# Substitutions in a minibinder against acetyl-coenzyme A synthetase

Target sequence: MESALVSHQAVAEAAVIGKPEPMKGNIIKAFVILRVGFSPSEKLKSDLIYHVRMTLGPIAMPSEIEFVDKLPKTRSGKIMRRVLKAKEMGIDPGDVSTLEE

Starting binder, 90 residues: SEEEYLLNRFKELAEEAAKIFKRHASKGSYKKFLKIMKKAAKLVKKNLKALQQIILILEEIIEDYEEGEITEEDYEEYLKPFESVLKKYQ

Predicted starting complex, target first:
């Protein structure tokens, strides 16, 4: 799903997590950094969902998209999904000594 | 209950992560992972915060593996957060 999002012309970076949801069990949330020249909007969210559906098939869609300015990463550039997930759930991520500032 | 759900999820994730370590990590890292999981299994039954953090680490390992983002040196690095949880809540 992350690669499908990044293939869209507006997307610079993307990260995808599963998160618990009371009514649905687990849902998929995407975090998206936009390229210069693109602005956050509900229309752009819809366009990205449609793009993912067309790229991966009719069932593959994120339930939520949030536009962000940066993503938590290690010094080697690997996205720290644990940090994103802990923040979404309101819990302690534990040891983050590898997190790049 | 929420706790029973999370304990079952811990068991499932630990088994999946063990398969990843067995197939791809060094024998030393795999053996260390198994020792850590035995200690974690005792701790998570009595400490909800430890359970939540252990699940987050296991999920990260599996998700990074599925995205093709794990290198050989990463397996040893994944063990450090587990050790921190065990030290903090033991």
């Amino acid at each position: 799903m992350e690669s499908a999002l990044v293939s869209h012309q507006a997307v610079a970076e993307a990260a995808v997590i599963g998160k618990p949801e009371p009514m649905k069990g687990n849902i998929i949330k995407a975090f998206v950094i936009l390229r210069v020249g693109f602005s956050p909007s509900e229309k752009l969210k819809s366009d990205l969902i449609y793009h993912v559906r067309m790229t991966l098939g009719p069932i593959a869609m994120p339930s939520e998209i949030e536009f962000v300015d940066k993503l938590p990463k290690t010094r080697s550039g690997k996205i720290m999904r644990r940090v994103l997930k802990a923040k979404e759930m309101g819990i302690d991520p534990g040891d983050v000594s590898t997190l790049e500032e | 209950s929420e706790e029973e759900y999370l304990l079952n999820r811990f068991k499932e994730l630990a088994e999946e992560a063990a398969k990843i370590f067995k197939r791809h990590a060094s024998k030393g890292s795999y053996k260390k992972f198994l020792k850590i999981m035995k200690k974690a299994a005792k701790l998570v039954k009595k400490n909800l915060k430890a359970l939540q953090q252990i699940i987050l680490i296991l999920e990260e390992i599996i998700e990074d593996y599925e995205e093709g983002e794990i290198t050989e040196e990463d397996y040893e690095e994944y063990l450090k957060p587990f050790e921190s949880v065990l030290k903090k809540y033991q």

The site on acetyl-coenzyme A synthetase centres on a basic helix bearing Arg81, Arg82 and Lys85. One flanking loop presents Lys78, and the other Ile91, Asp92 and Asp95. The starting binder meets this surface mainly through helices 3 and 4, pairing its acidic side chains with the target's basic ones.

All structures and outcomes here are computational predictions, with no experimental measurement behind them. Each design is compared with the baseline, the best design up to that point, and its substitutions are retained only if it is superior.

## Contacts along helices 3 and 4

Q53H, in helix 3, underperforms the starting design in silico. The binder's Gln53 hydrogen-bonds to target Asp92 and rests against Asp92 and Gly94. With histidine, the complex cannot be modelled reliably, so a poor fit of the ring against this loop is only a conjecture.

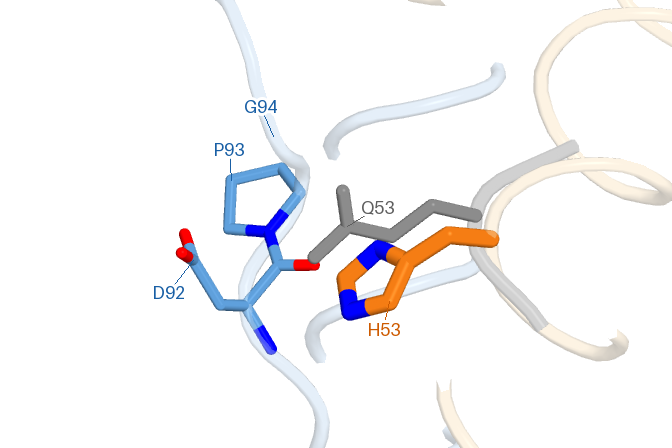
Q53H beside target Asp92, Pro93 and Gly94, with the old side chain in gray, the new one in orange and target residues in blue. Each close-up shows one of several predicted models, with close polar atoms joined by dashes; some don't hold up in repeat predictions, and the text doesn't count them.

P81D, in helix 4, is about level with the baseline by the score. Aspartate preserves proline's packing against target Arg82 and adds a salt bridge to it. The binder's Leu56, however, loses contact with target Arg82 and Ala86, which may offset the new charge pair.

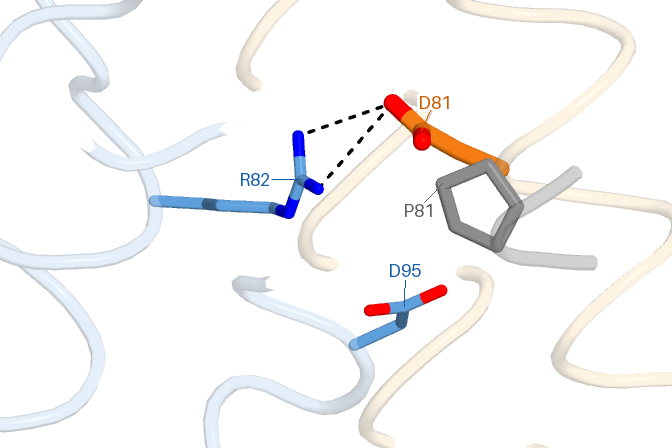
P81D with target Arg82 and Asp95.

P81Q performs much like the baseline in silico. Glutamine trades packing against target Arg82 for a hydrogen bond, while the binder's Glu69 loses its salt bridge to target Arg81. Position 81 appears to accept polar side chains without profiting from them.

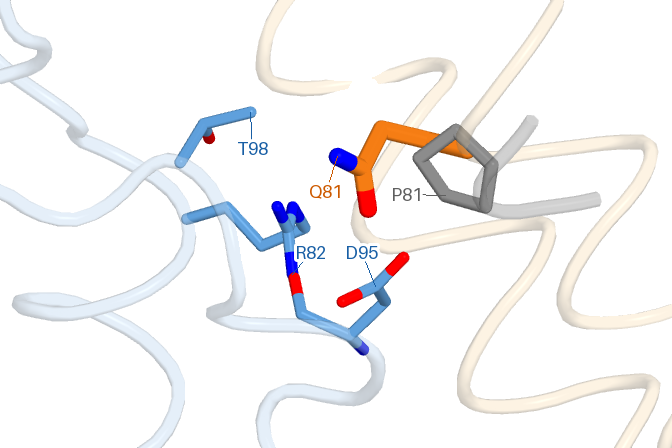
P81Q near target Arg82, Asp95 and Thr98.

D64M, in helix 3, leaves the score essentially unchanged. The binder's Asp64 forms salt bridges with target Lys78 and Arg81, whereas methionine retains only the packing against Lys78. The binder's Glu67 now pairs with target Arg81, possibly making up for the missing charge.

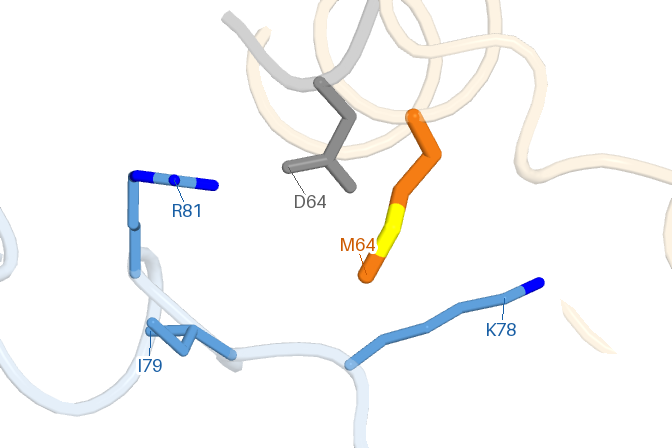
D64M beside target Lys78, Ile79 and Arg81.

E59R is inferior by the score. In the baseline, Glu59 of helix 3 forms a salt bridge with target Lys85. Arginine would set one positive charge against another, a plausible cause, although this design yields no dependable pose in which to check it.

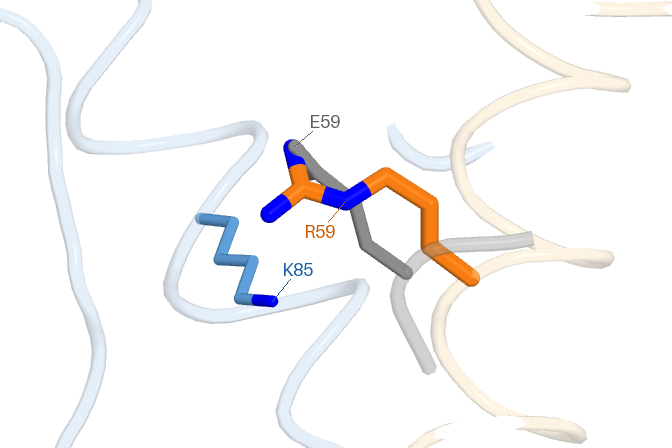
E59R and target Lys85.

The design combining Q53N and D64L underperforms in silico. It shortens the amide that reaches target Asp92 and removes the carboxylate that pairs with target Lys78 and Arg81. The binder's placement becomes uncertain, and the effects of the two substitutions cannot be separated.

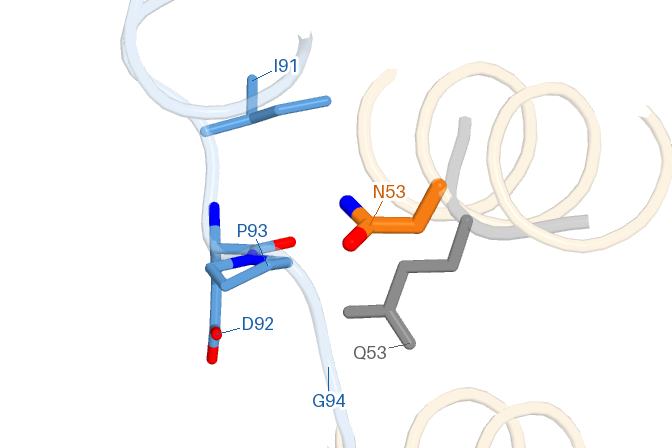
Q53N with target Ile91, Asp92, Pro93 and Gly94.

## Helix 1 and the contact face of helix 3

A17S outperforms the starting design in silico and becomes the baseline. Neither alanine nor serine at this helix 1 position makes sustained contact with the target. The binder's Glu67 gains hydrogen bonds to the backbone of target Met1 and Glu2, but these also appear with P81D and P81Q, so the contacts do not explain the gain.

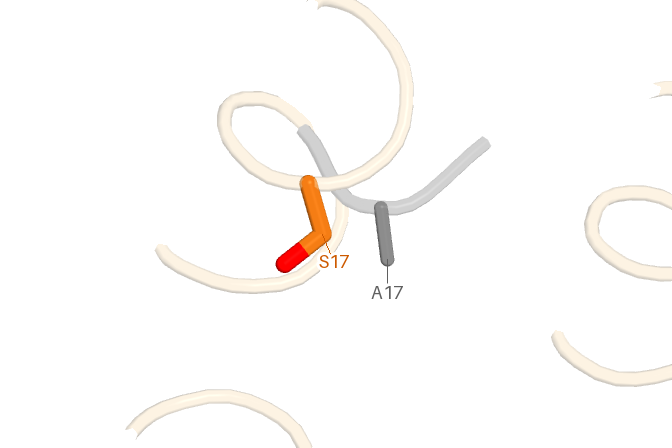
A17S, with no target residue near enough to be shown.

D64F is superior by the score and is carried forward. Phenylalanine gives up aspartate's salt bridges to target Lys78 and Arg81 and lies against Thr74 and Lys78. The binder's Ile57 and Glu63 gain packing against target Arg82 and Arg81, respectively, and its Glu67 pairs with Arg81, although its Gln53 and Glu60 lose some contacts. Since methionine brings no gain in the earlier background, the benefit may come from a broad ring that reaches the threonine as well as the lysine, rather than from hydrophobicity alone.

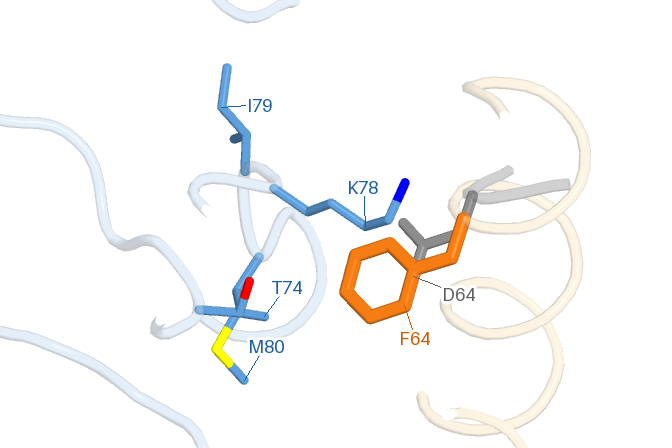
D64F near target Thr74, Lys78, Ile79 and Met80, with the previous binder superimposed on the new pose.

E63S, in helix 3, underperforms this baseline in silico. Serine still touches target Arg81 but cannot reproduce glutamate's salt bridge to Lys85. Taken with E59R, the result suggests that this target lysine is best met by acidic partners on successive turns of the binder helix.

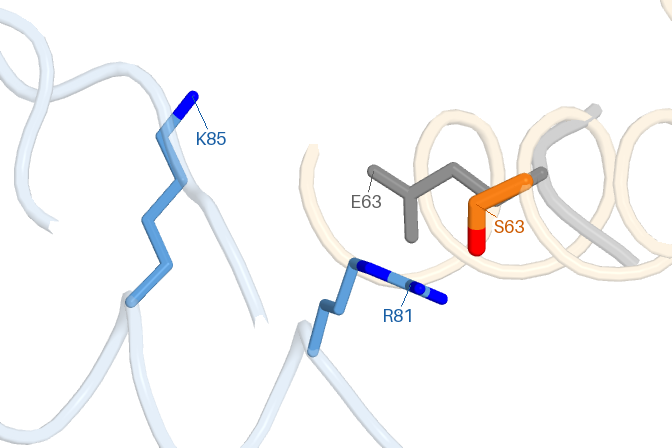
E63S with target Arg81 and Lys85.

Q53H, now in the background of A17S and D64F, is inferior by the score. Like glutamine, histidine lies against target Asp92 and hydrogen-bonds to its backbone, and it also reaches Ile91. Despite further new contacts elsewhere, the binder's Gln52 loses its packing against target Ile91, as does its Glu63 against target Arg81. With histidine inferior in both backgrounds, the flexible amide seems better suited to this loop.

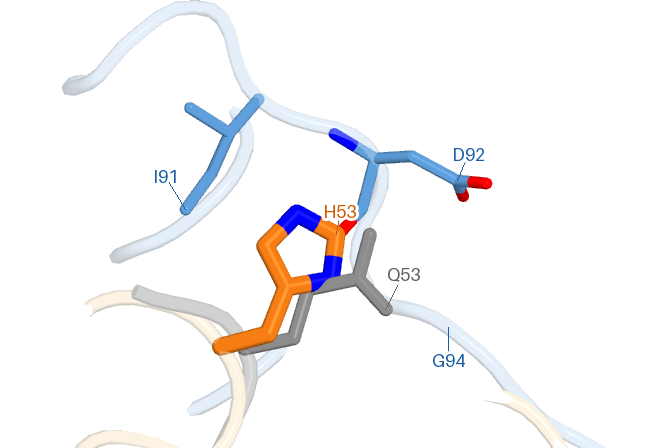
Q53H beside target Ile91, Asp92 and Gly94.

Together, E12I and I57D roughly match the baseline in silico. Position 12, in helix 1, has no lasting target contact with either residue. In helix 3, aspartate replaces isoleucine's packing against target Arg82 with a salt bridge. As with P81D, an additional charge pair with this arginine comes with no net gain.

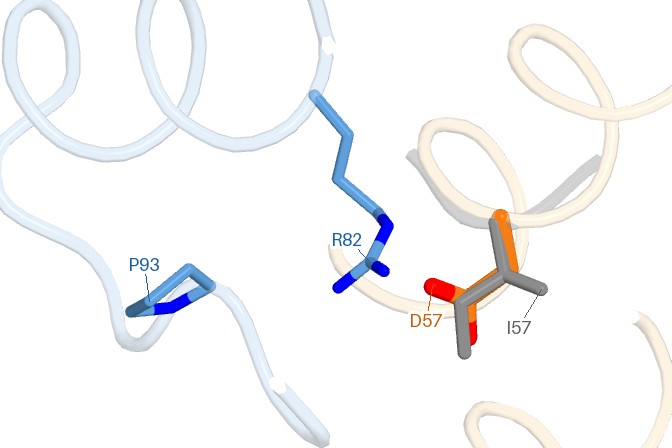
I57D near target Arg82 and Pro93.

## Helix 4 and the interface margins

H24S with E77D outperforms the baseline in silico, and both substitutions are kept. Position 24, in helix 1, stays out of steady contact, while Asp77 in helix 4 settles against target Thr98, which glutamate only grazes. The binder's Leu56 and Phe64 extend their packing to target Met89 and Met80, respectively, and the backbone of its Gly68 hydrogen-bonds to target Lys78. These secondary gains also occur in the inferior Q53H design, so they are not a sufficient explanation, and neither substitution can be credited alone.

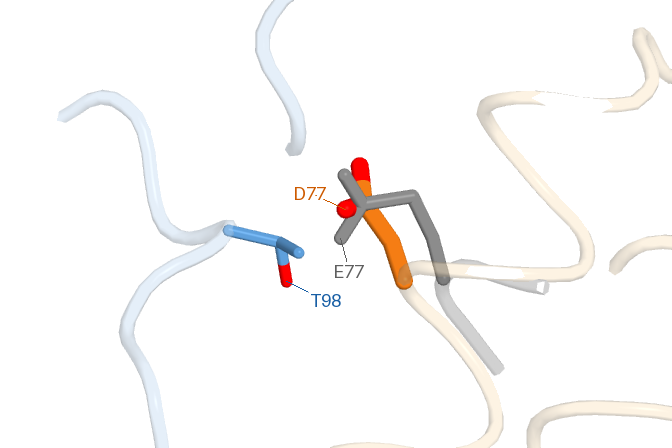
E77D and target Thr98.

The pair E59D and K80H is inferior by the score. The binder's Asp59 retains the negative charge but, being one methylene shorter, scarcely reaches target Lys85, and the salt bridge is lost. In helix 4, Lys80 only brushes target Asp95 and Ser97, and histidine only Asp95. Packing also lapses between the binder's Leu56 and target Met89, and between its Pro81 and target Arg82. The broken salt bridge is a likely contributor, though it is not isolated here.

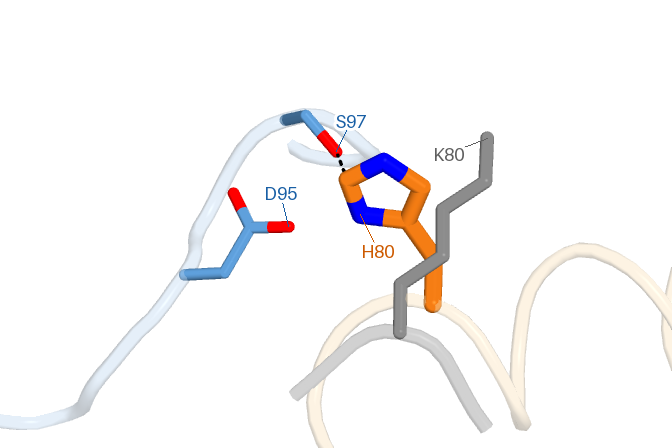
K80H with target Asp95 and Ser97.

I57Q combined with E69P is superior by the score and gives the new baseline. Glutamine rests against target Arg82 as isoleucine does, and proline, in the loop between helices 3 and 4, has the same marginal contact with target Lys78 as glutamate. The gains lie nearby, where that lysine hydrogen-bonds to the backbone of the binder's Phe64 and packs against its Glu67. Proline may stiffen the loop in a suitable shape, but a contribution from I57Q cannot be excluded.

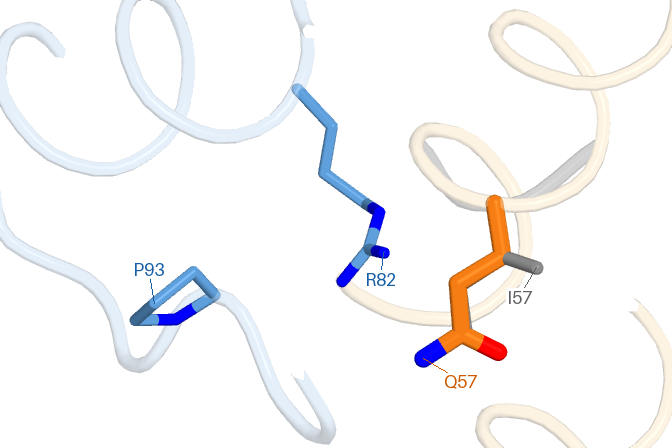
I57Q beside target Arg82 and Pro93.

## Glutamates in and beyond the interface

L48Y with E67K underperforms in silico. Position 48, in helix 3, makes no persistent target contact before or after. The binder's Glu67 packs against target Lys78, hydrogen-bonds to the Ile79 backbone and pairs with Arg81. Lysine exchanges these interactions for a salt bridge to target Glu2 and brings a positive charge close to Arg81. The backbone bond from the binder's Phe64 to target Lys78 also disappears, and new contacts by its Pro69 and Asp77 apparently do not compensate.

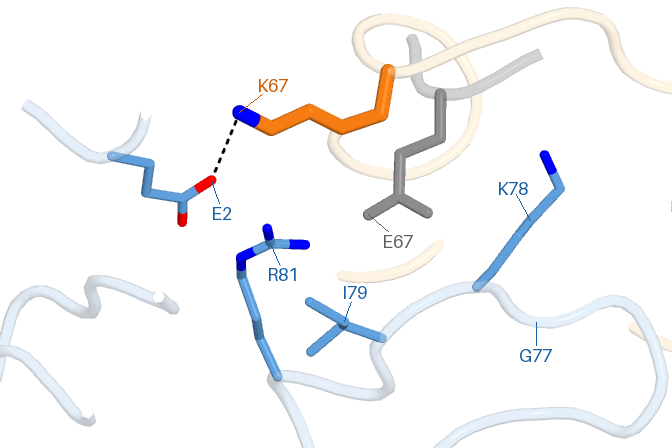
E67K, in the design with L48Y, near target Glu2, Lys78, Ile79 and Arg81.

Paired instead with F82L, E67K is again inferior by the score. Neither residue at position 82 of helix 4 engages the target steadily. The binder's Lys67 once more pairs with target Glu2 while lying near Arg81, and the same Phe64 backbone bond is lost. The recurrence points to E67K as the probable cause, although it is not examined alone.

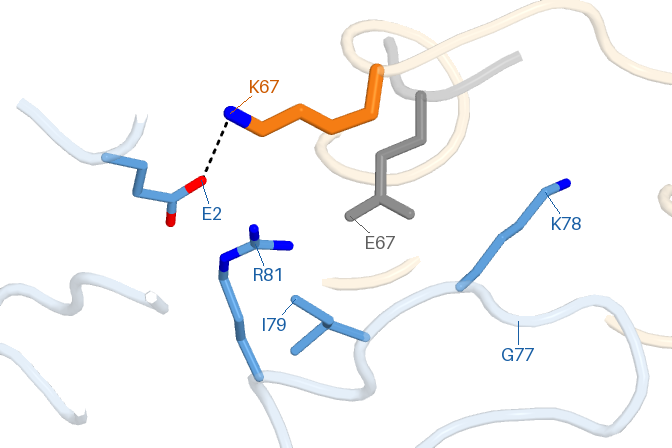
E67K, in the design with F82L, near target Glu2, Lys78, Ile79 and Arg81.

E60W underperforms in silico by a wide margin. Glu60 of helix 3 both packs against target Arg82 and forms a salt bridge with it. Tryptophan removes the charge and adds considerable bulk at the centre of the interface. Either could be responsible, and no reliable bound arrangement emerges to distinguish them.

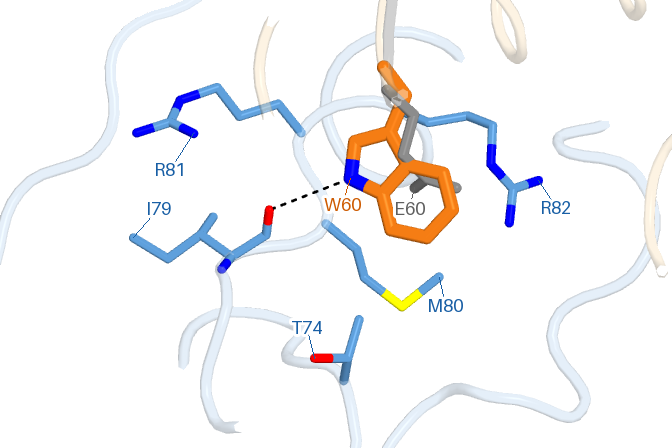
E60W with target Thr74, Ile79, Met80, Arg81 and Arg82.

E16A is comparable to the baseline by the score and is not retained. This helix 1 position has no stable target contact as glutamate or alanine. The binder's Glu67 loses its packing against target Lys78, with no evident cost.

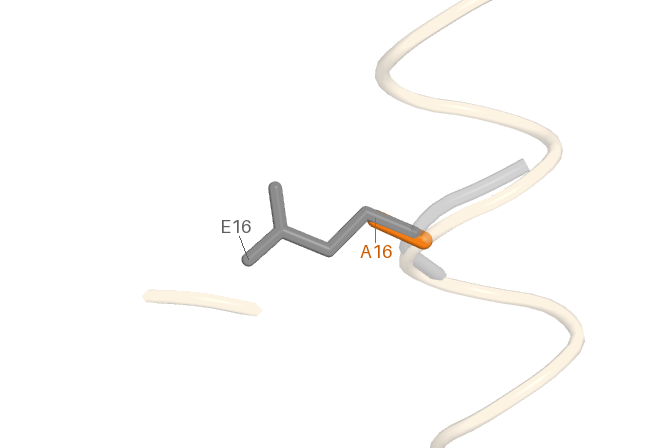
E16A, with no target residue close enough to appear.

## The assembled interface

The best design carries A17S, H24S, I57Q, D64F, E69P and E77D. It is far superior to the starting binder by the score, and its interface is predicted with confidence.

Final sequence: SEEEYLLNRFKELAEESAKIFKRSASKGSYKKFLKIMKKAAKLVKKNLKALQQIILQLEEIIEFYEEGPITEEDYEDYLKPFESVLKKYQ

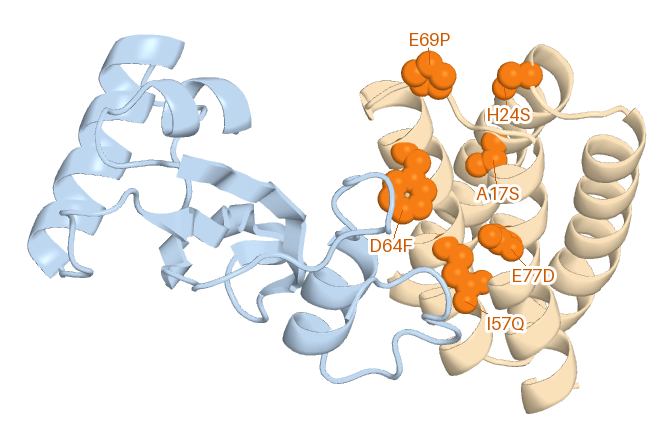
The final complex, with the target in pale blue, the binder in pale orange and side chains that differ from the start as orange spheres.

The predictions favor a helix 3 that presents glutamates to the target's basic helix: Glu59 and Glu63 to Lys85, Glu60 to Arg82, and Glu67 to Arg81. Nonpolar packing accompanies these pairs. An aromatic ring at binder position 64 covers target Thr74, Lys78 and Met80, while the binder's Leu56, which is never varied, lies among target Arg82, Lys85, Ala86, Met89 and Ile91.

At the margins, the favored binder keeps Gln53 against target Asp92 and offers backbone hydrogen bonds from positions 64 and 68 to target Lys78. Its Gln52 and Lys88 meet target Ile91 and Asp92, respectively, though their importance is untested. Its Ser24, Gln57, Pro69 and Asp77 are supported only as members of pairs, and Ser17 helps for no evident interfacial reason.

The predictions argue against reversing the charge of the helix 3 interface glutamates or shortening those that meet target Lys85. They also disfavor histidine at binder position 53 and, most strongly, tryptophan at position 60. Further acidic partners for target Arg82 bring no predicted advantage.